The target, a bacterial phosphatidic acid phosphatase type 2/haloperoxidase domain-containing protein, was represented by this sequence: METLLDYDRSLFYFLNAVFTNPVFDAVMPFVTDKANFLEIILLSWFAIFTLTGVKGRKTALILLVIVLISDQTTNLLKELFHRIRPCTALSDVRLLVGCGDSYSFPSNHATNIFATMLYLSYKYRMLSPLFIAIALTVAYSRVYVGVHYPLDITGGAVLGAGISFVAVTAERKLLPEQKMRGTD

The starting binder was a nanobody (VHH): QVQLQESGGGLVQAGGSLRLSCAASGGTFSINLMGWFRQAPGKEREFVAASEKYDGNTYYADSVRGRFTISRDNAKNTVYLEMNSLKPEDTAVYYCAAARYNYRKNPSPDRFDFWGQGTQVTVSS

The site ran from the target's helical Cys87 to Ala89 into a loop spanning Leu90 to Gly100. Residues are numbered sequentially along each chain, not by an antibody scheme. All structures were modeled, and every outcome is a prediction drawn from them rather than a measurement.

In the starting complex, the binder's Asn32 in CDR1 hydrogen-bonded to the backbone of target Leu96, while Tyr54 and Asp55 in CDR2 covered the target from Val97 to Gly100. CDR3 supplied the rest, through binder residues 101 to 106 and Arg111. Each variant was compared with the working design, the best obtained up to that point.

The first variant combined Tyr103Ser and Lys105Trp in CDR3 and was predicted to impair binding severely. Tyr103 had lain against target Asp92, Val93 and Arg94, and Lys105 had hydrogen-bonded to the backbone of target Thr88. The variant could not be placed reliably. Either removing the broad ring or replacing a flexible amine with a bulky indole could have been responsible.

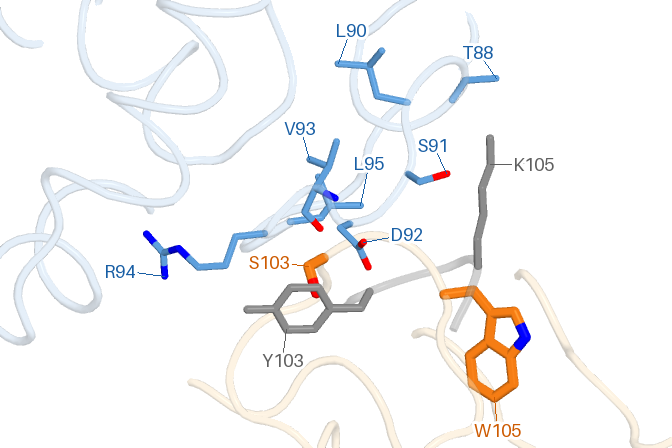
Tyr103Ser and Lys105Trp laid onto the earlier pose near target Thr88 and Asp92 to Arg94, with old side chains gray, new ones orange and target residues blue. The close-ups each come from a single predicted structure, whose polar contacts are dashed; the text counts only contacts that most of the models share.

Tyr101Val with Tyr103Lys ranked lower than the starting design. Tyr101 had hydrogen-bonded to target Asp25 and rested against Arg94 and Leu96. Both CDR3 rings were removed at once, and the binding position became uncertain. Lysine may have been a poor substitute beside the target's positively charged Arg94.

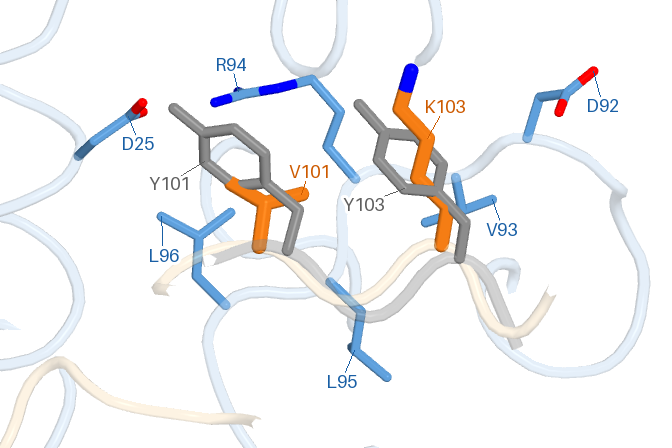
Tyr101Val and Tyr103Lys with target Asp25 and Asp92 to Leu96.

Pairing Tyr101Arg with Asn102Glu gave a large predicted loss. Asn102 had touched target Leu95 and shared a backbone-to-backbone hydrogen bond with it. No dependable complex emerged, perhaps because the edits brought charges against a stretch rich in leucine and valine.

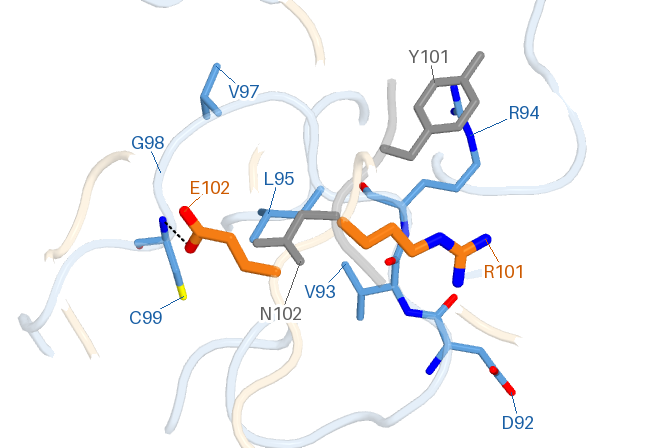
Tyr101Arg and Asn102Glu near target Arg94, Leu95 and Val97.

Tyr101Val with Asn106Asp was predicted to improve binding, and this variant became the working design. Valine kept contact with target Arg94 but gave up the bond to Asp25, and Asp106 lost the asparagine's bond to target Asp92. The binder's Asp55 gained contact with target Cys99, while its residues 102, 103 and 105 loosened their hold. These contacts did not explain the gain, and neither edit could be credited alone. Valine's acceptability here did, however, cast suspicion on Tyr103Lys in the earlier pairing.

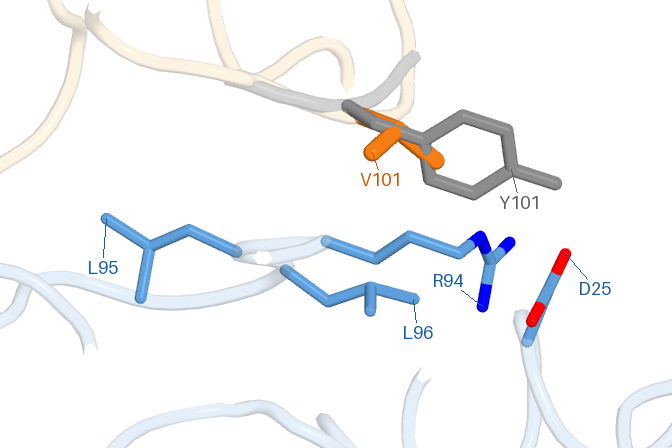
Tyr101Val with target Asp25, Arg94, Leu95 and Leu96.

Arg100Ile and Arg104Lys, both in CDR3, were together computed to be unfavorable. Isoleucine, like the arginine before it, only grazed target Leu95 and Leu96, though it also brushed Asp25. Lys104 preserved the contact with target Leu95. With so little changed at the interface, the cause was unclear.

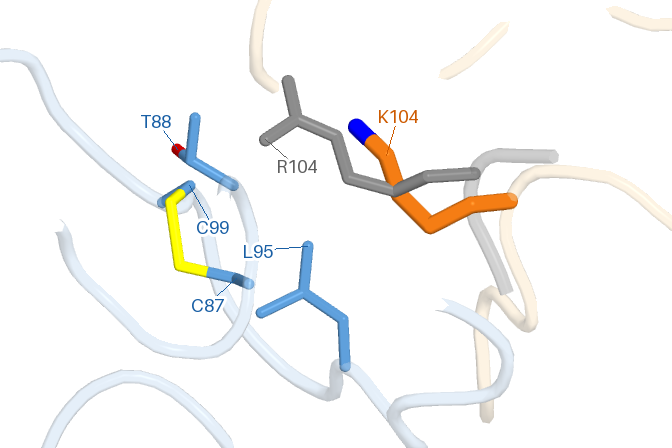
Arg104Lys with target Cys87, Thr88, Leu95 and Cys99.

Arg100Lys alone was predicted to strengthen binding and was carried forward. Both side chains were long and positive, and both made only glancing contact with target Leu95 and Leu96. The gain belonged to this edit, but no new contact accounted for it; an effect on the conformation of CDR3 was one possibility.

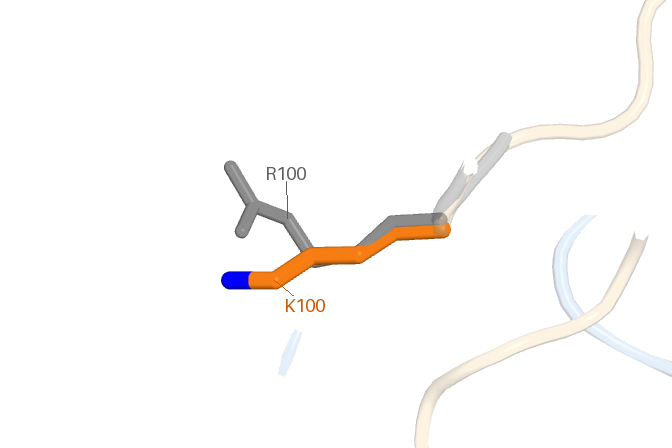
Arg100Lys, with no target residue close enough to be drawn.

The variant carrying Asn32Met and Asn102Gln ranked lower. Methionine touched target Leu96 and Val97 but could not reproduce the asparagine's hydrogen bond to the Leu96 backbone. Gln102 kept the main-chain bond to target Leu95 and lay against that residue, and the binder's Tyr103 regained target Val93. The extra nonpolar contact apparently did not repay the lost bond, although the longer glutamine may also have carried a cost.

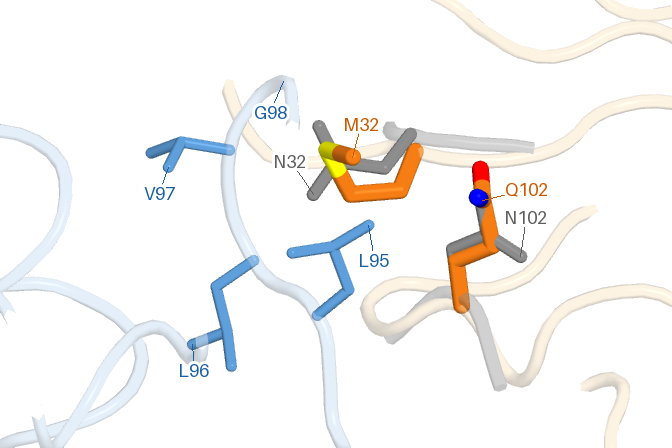
Asn32Met and Asn102Gln with target Leu95 to Gly98.

Val101Tyr with Asn102Tyr was predicted to weaken binding greatly, and no trustworthy placement was found. In the working design, Val101 lay against target Arg94 and Leu96, next to the backbone bond between Asn102 and target Leu95. Since the starting design had accommodated Tyr101, a bulky ring at position 102 seemed the likelier problem.

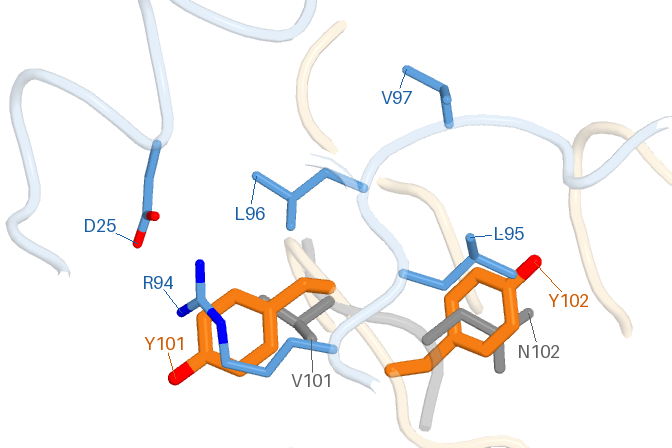
Val101Tyr and Asn102Tyr with target Asp25 and Arg94 to Val97.

Asn32Leu with Asn102Arg also ranked far lower, leaving the binder's position unresolved. The two asparagines had bonded to the backbone of neighboring target residues, Leu96 and Leu95. Leucine had no side-chain group able to make such a bond, and arginine added length and charge, so either could have disturbed the fit.

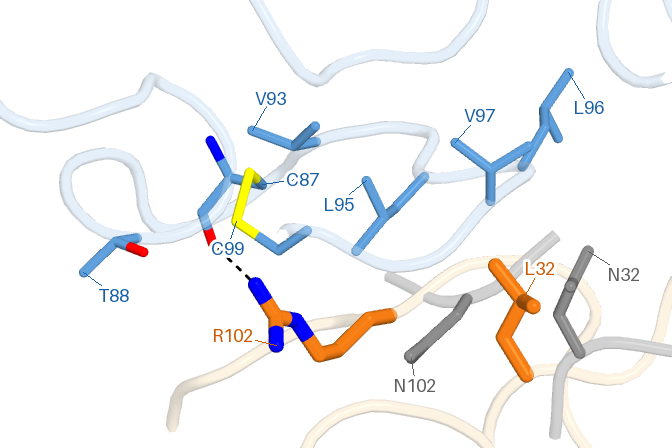
Asn32Leu and Asn102Arg near target Leu95, Leu96 and Val97.

A large predicted loss followed Tyr103Leu with Arg111Ser. Tyr103 had covered target Asp92 and Arg94, while Arg111 had formed a salt bridge with the same Asp92. The variant had no well-defined pose. Serine could not supply the charge, and leucine lacked the flat ring, so the pair probably undermined the hold on that aspartate from two sides.

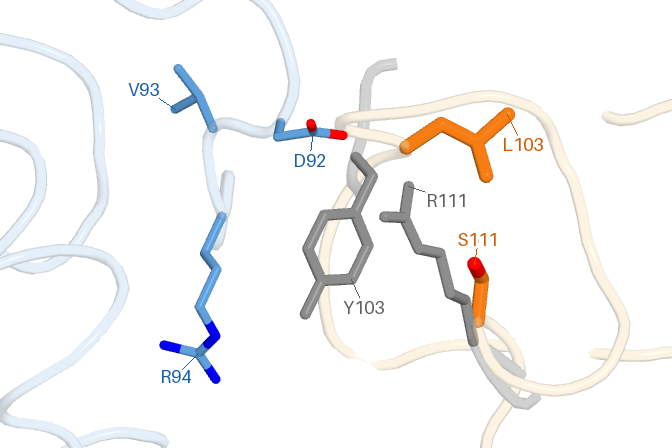
Tyr103Leu and Arg111Ser laid onto the earlier pose, with target Asp92, Val93 and Arg94.

Asn102Gly with Tyr103Lys was computed to be strongly unfavorable and yielded no reliable complex. Glycine could in principle still bond to the backbone of target Leu95, but its flexibility may have loosened CDR3. Lysine again replaced the ring that had rested on target Asp92 and Arg94.

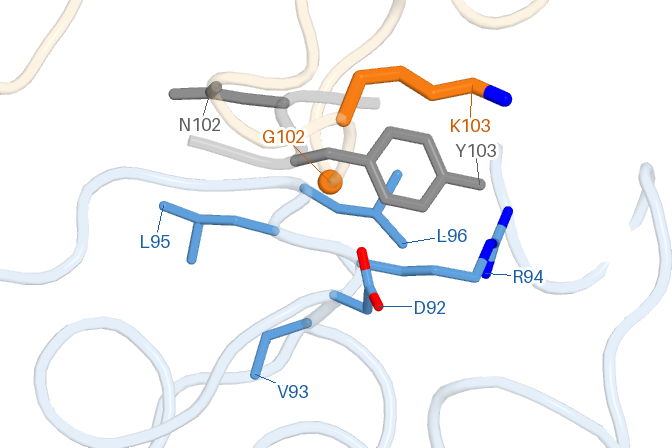
Asn102Gly and Tyr103Lys laid onto the earlier pose, with target Asp92 to Leu96.

Lys100Arg with Tyr103Leu ranked far below the working design, and its placement was doubtful. The first edit merely restored an arginine at the fringe of target Leu95 and Leu96, recreating an earlier working design that had held its pose. The loss of that pose therefore pointed to Tyr103Leu, suggesting that hydrophobicity alone could not replace the tyrosine against target Asp92 and Arg94.

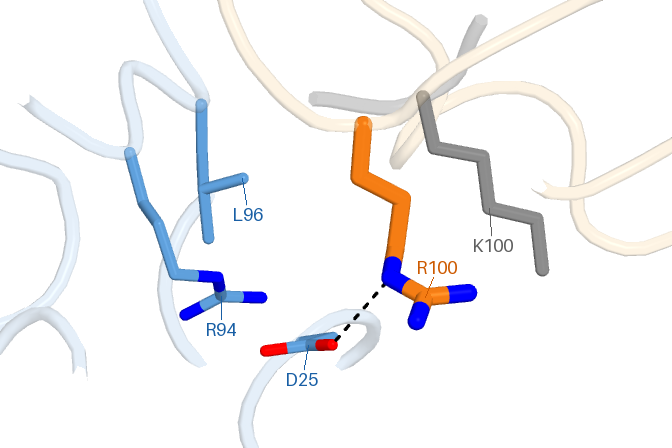
Lys100Arg with target Asp25, Arg94 and Leu96.

The single edit Asn102Ser was predicted to impair binding severely. Serine retained the backbone bond to target Leu95, but the surroundings shifted. The binder's Asn32 moved its hydrogen bond from the backbone of target Leu96 to that of Leu95, Asp55 lost its packing against target Cys99, and Tyr103 picked up target Val93. The Asn102 side chain thus appeared to help keep the neighboring loops aligned, even though its own bond to the target used the main chain.

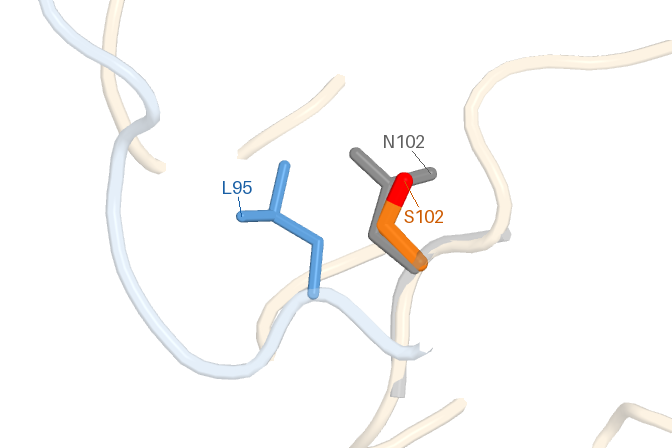
Asn102Ser with target Leu95.

Leu33Ile in CDR1 with Tyr54His in CDR2 produced a predicted gain, and both edits entered the working design. Neither leucine nor isoleucine at position 33 contacted the target consistently. Histidine lay against target Val97 and Gly98 just as tyrosine had, so a smaller ring evidently sufficed there. The unchanged contacts revealed neither why the pair helped nor which edit mattered.

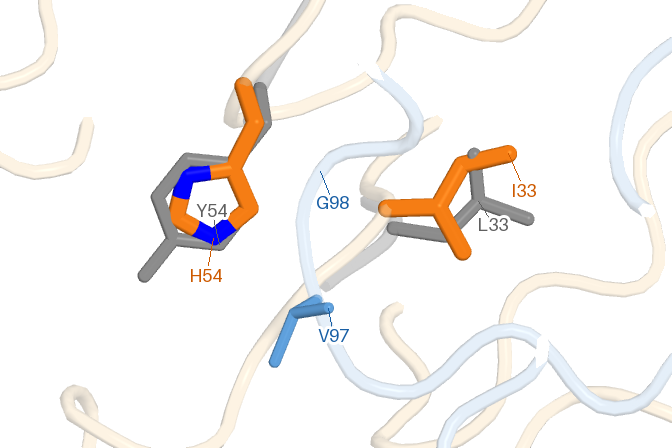
Tyr54His and Leu33Ile with target Val97 and Gly98.

Asn32Met with Asp55Trp ranked far lower. Asp55 had fitted against target Gly98 and Cys99 and hydrogen-bonded to the backbone of Cys99 and Gly100. The variant adopted a different pose, with Met32 against target His82 and Trp55 among target Leu5, Phe81, Arg83 and Phe105, bonded to Arg9 and the Phe81 backbone. Replacing both small polar side chains probably released the original loop, and the new contacts did not compensate.

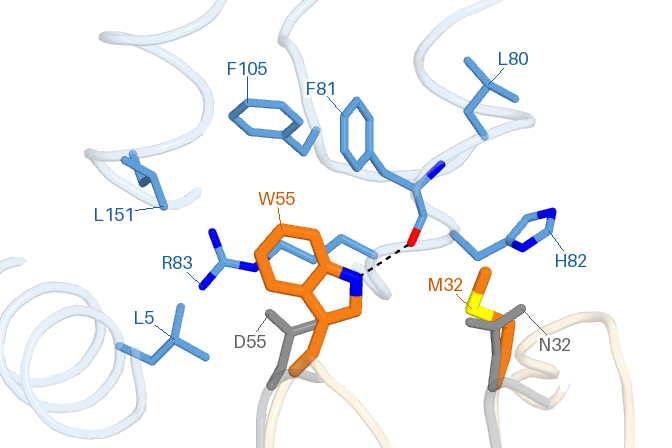
Asp55Trp and Asn32Met, with the old binder laid onto the new pose near target Leu5, Phe81, His82, Arg83 and Phe105.

Combining Asn32Arg with Asp55Tyr was predicted to weaken binding sharply, and no convincing pose remained. These side chains could form hydrogen bonds, but both were much larger than those that had bonded to the target backbone at Leu96, Cys99 and Gly100. The result suggested that polarity was of little use without the right reach and geometry.

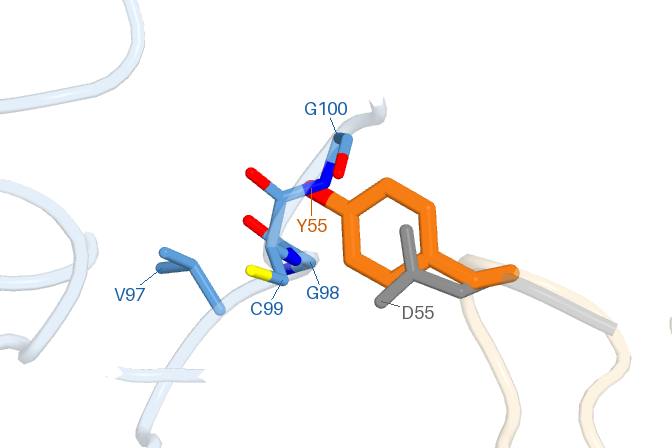
Asp55Tyr laid onto the earlier pose, with target Val97 to Gly100.

Lys105Asp on its own was a predicted loss. In the working design, Lys105 again bonded to the backbone of target Thr88. Aspartate instead touched target Ser91 and bonded to the backbone of Asp92, bringing its negative charge near that residue's carboxylate. The lost bond and the repulsion plausibly outweighed the new contacts, especially with the binder's Asp106 next door.

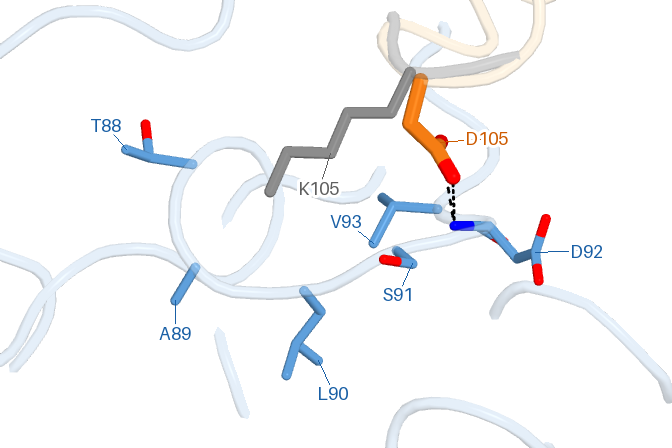
Lys105Asp with target Thr88 to Val93.

Asn102Val with Arg104Tyr was computed to be highly unfavorable and could not be positioned with confidence. In the working design, Arg104 lay along target Leu95 and hydrogen-bonded to the backbone of Cys87, a combination suited to a long chain with a polar tip. A rigid ring may have failed to do both, while branched valine may have distorted the backbone pairing with target Leu95.

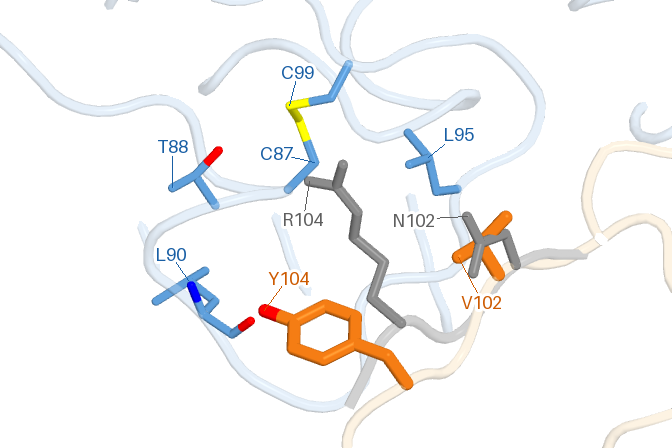
Arg104Tyr and Asn102Val laid onto the earlier pose near target Cys87, Thr88 and Leu95.

The best design overall carried Leu33Ile, Tyr54His, Arg100Lys, Tyr101Val and Asn106Asp. It ranked far higher than the starting nanobody, and its interface was predicted with confidence. Its sequence was: QVQLQESGGGLVQAGGSLRLSCAASGGTFSINIMGWFRQAPGKEREFVAASEKHDGNTYYADSVRGRFTISRDNAKNTVYLEMNSLKPEDTAVYYCAAAKVNYRKDPSPDRFDFWGQGTQVTVSS

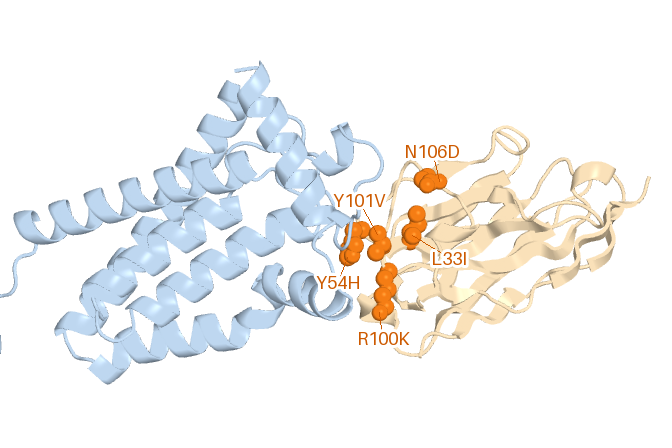
The whole final complex, with the target pale blue, the binder pale orange and the side chains that differ from the start as orange spheres.

Taken together, the predictions favored a binder that hydrogen-bonded to the exposed backbone of the target loop. Compact polar side chains suited this task: Asn32 at target Leu96 and Asp55 at target Cys99 and Gly100, although both were only ever changed alongside other edits. Asn102, paired with target Leu95, was demanding, since every variant replacing it ranked lower, including one with serine alone. The predictions also favored the aromatic Tyr103 across target Asp92 to Arg94, and long, positive side chains at binder positions 104, 105 and 111, facing target Cys87, Thr88 and Asp92 respectively.

The room for predicted improvement lay around this core, in lysine at binder position 100, valine at 101 together with aspartate at 106, and histidine at 54 together with isoleucine at 33. The changes to avoid were bulky replacements at positions 32 and 55, substitution of Asn102, removal of the ring at 103, and a negative charge at 105. That last caution was specific to the position, because the best design tolerated Asp106 close to the same target Asp92.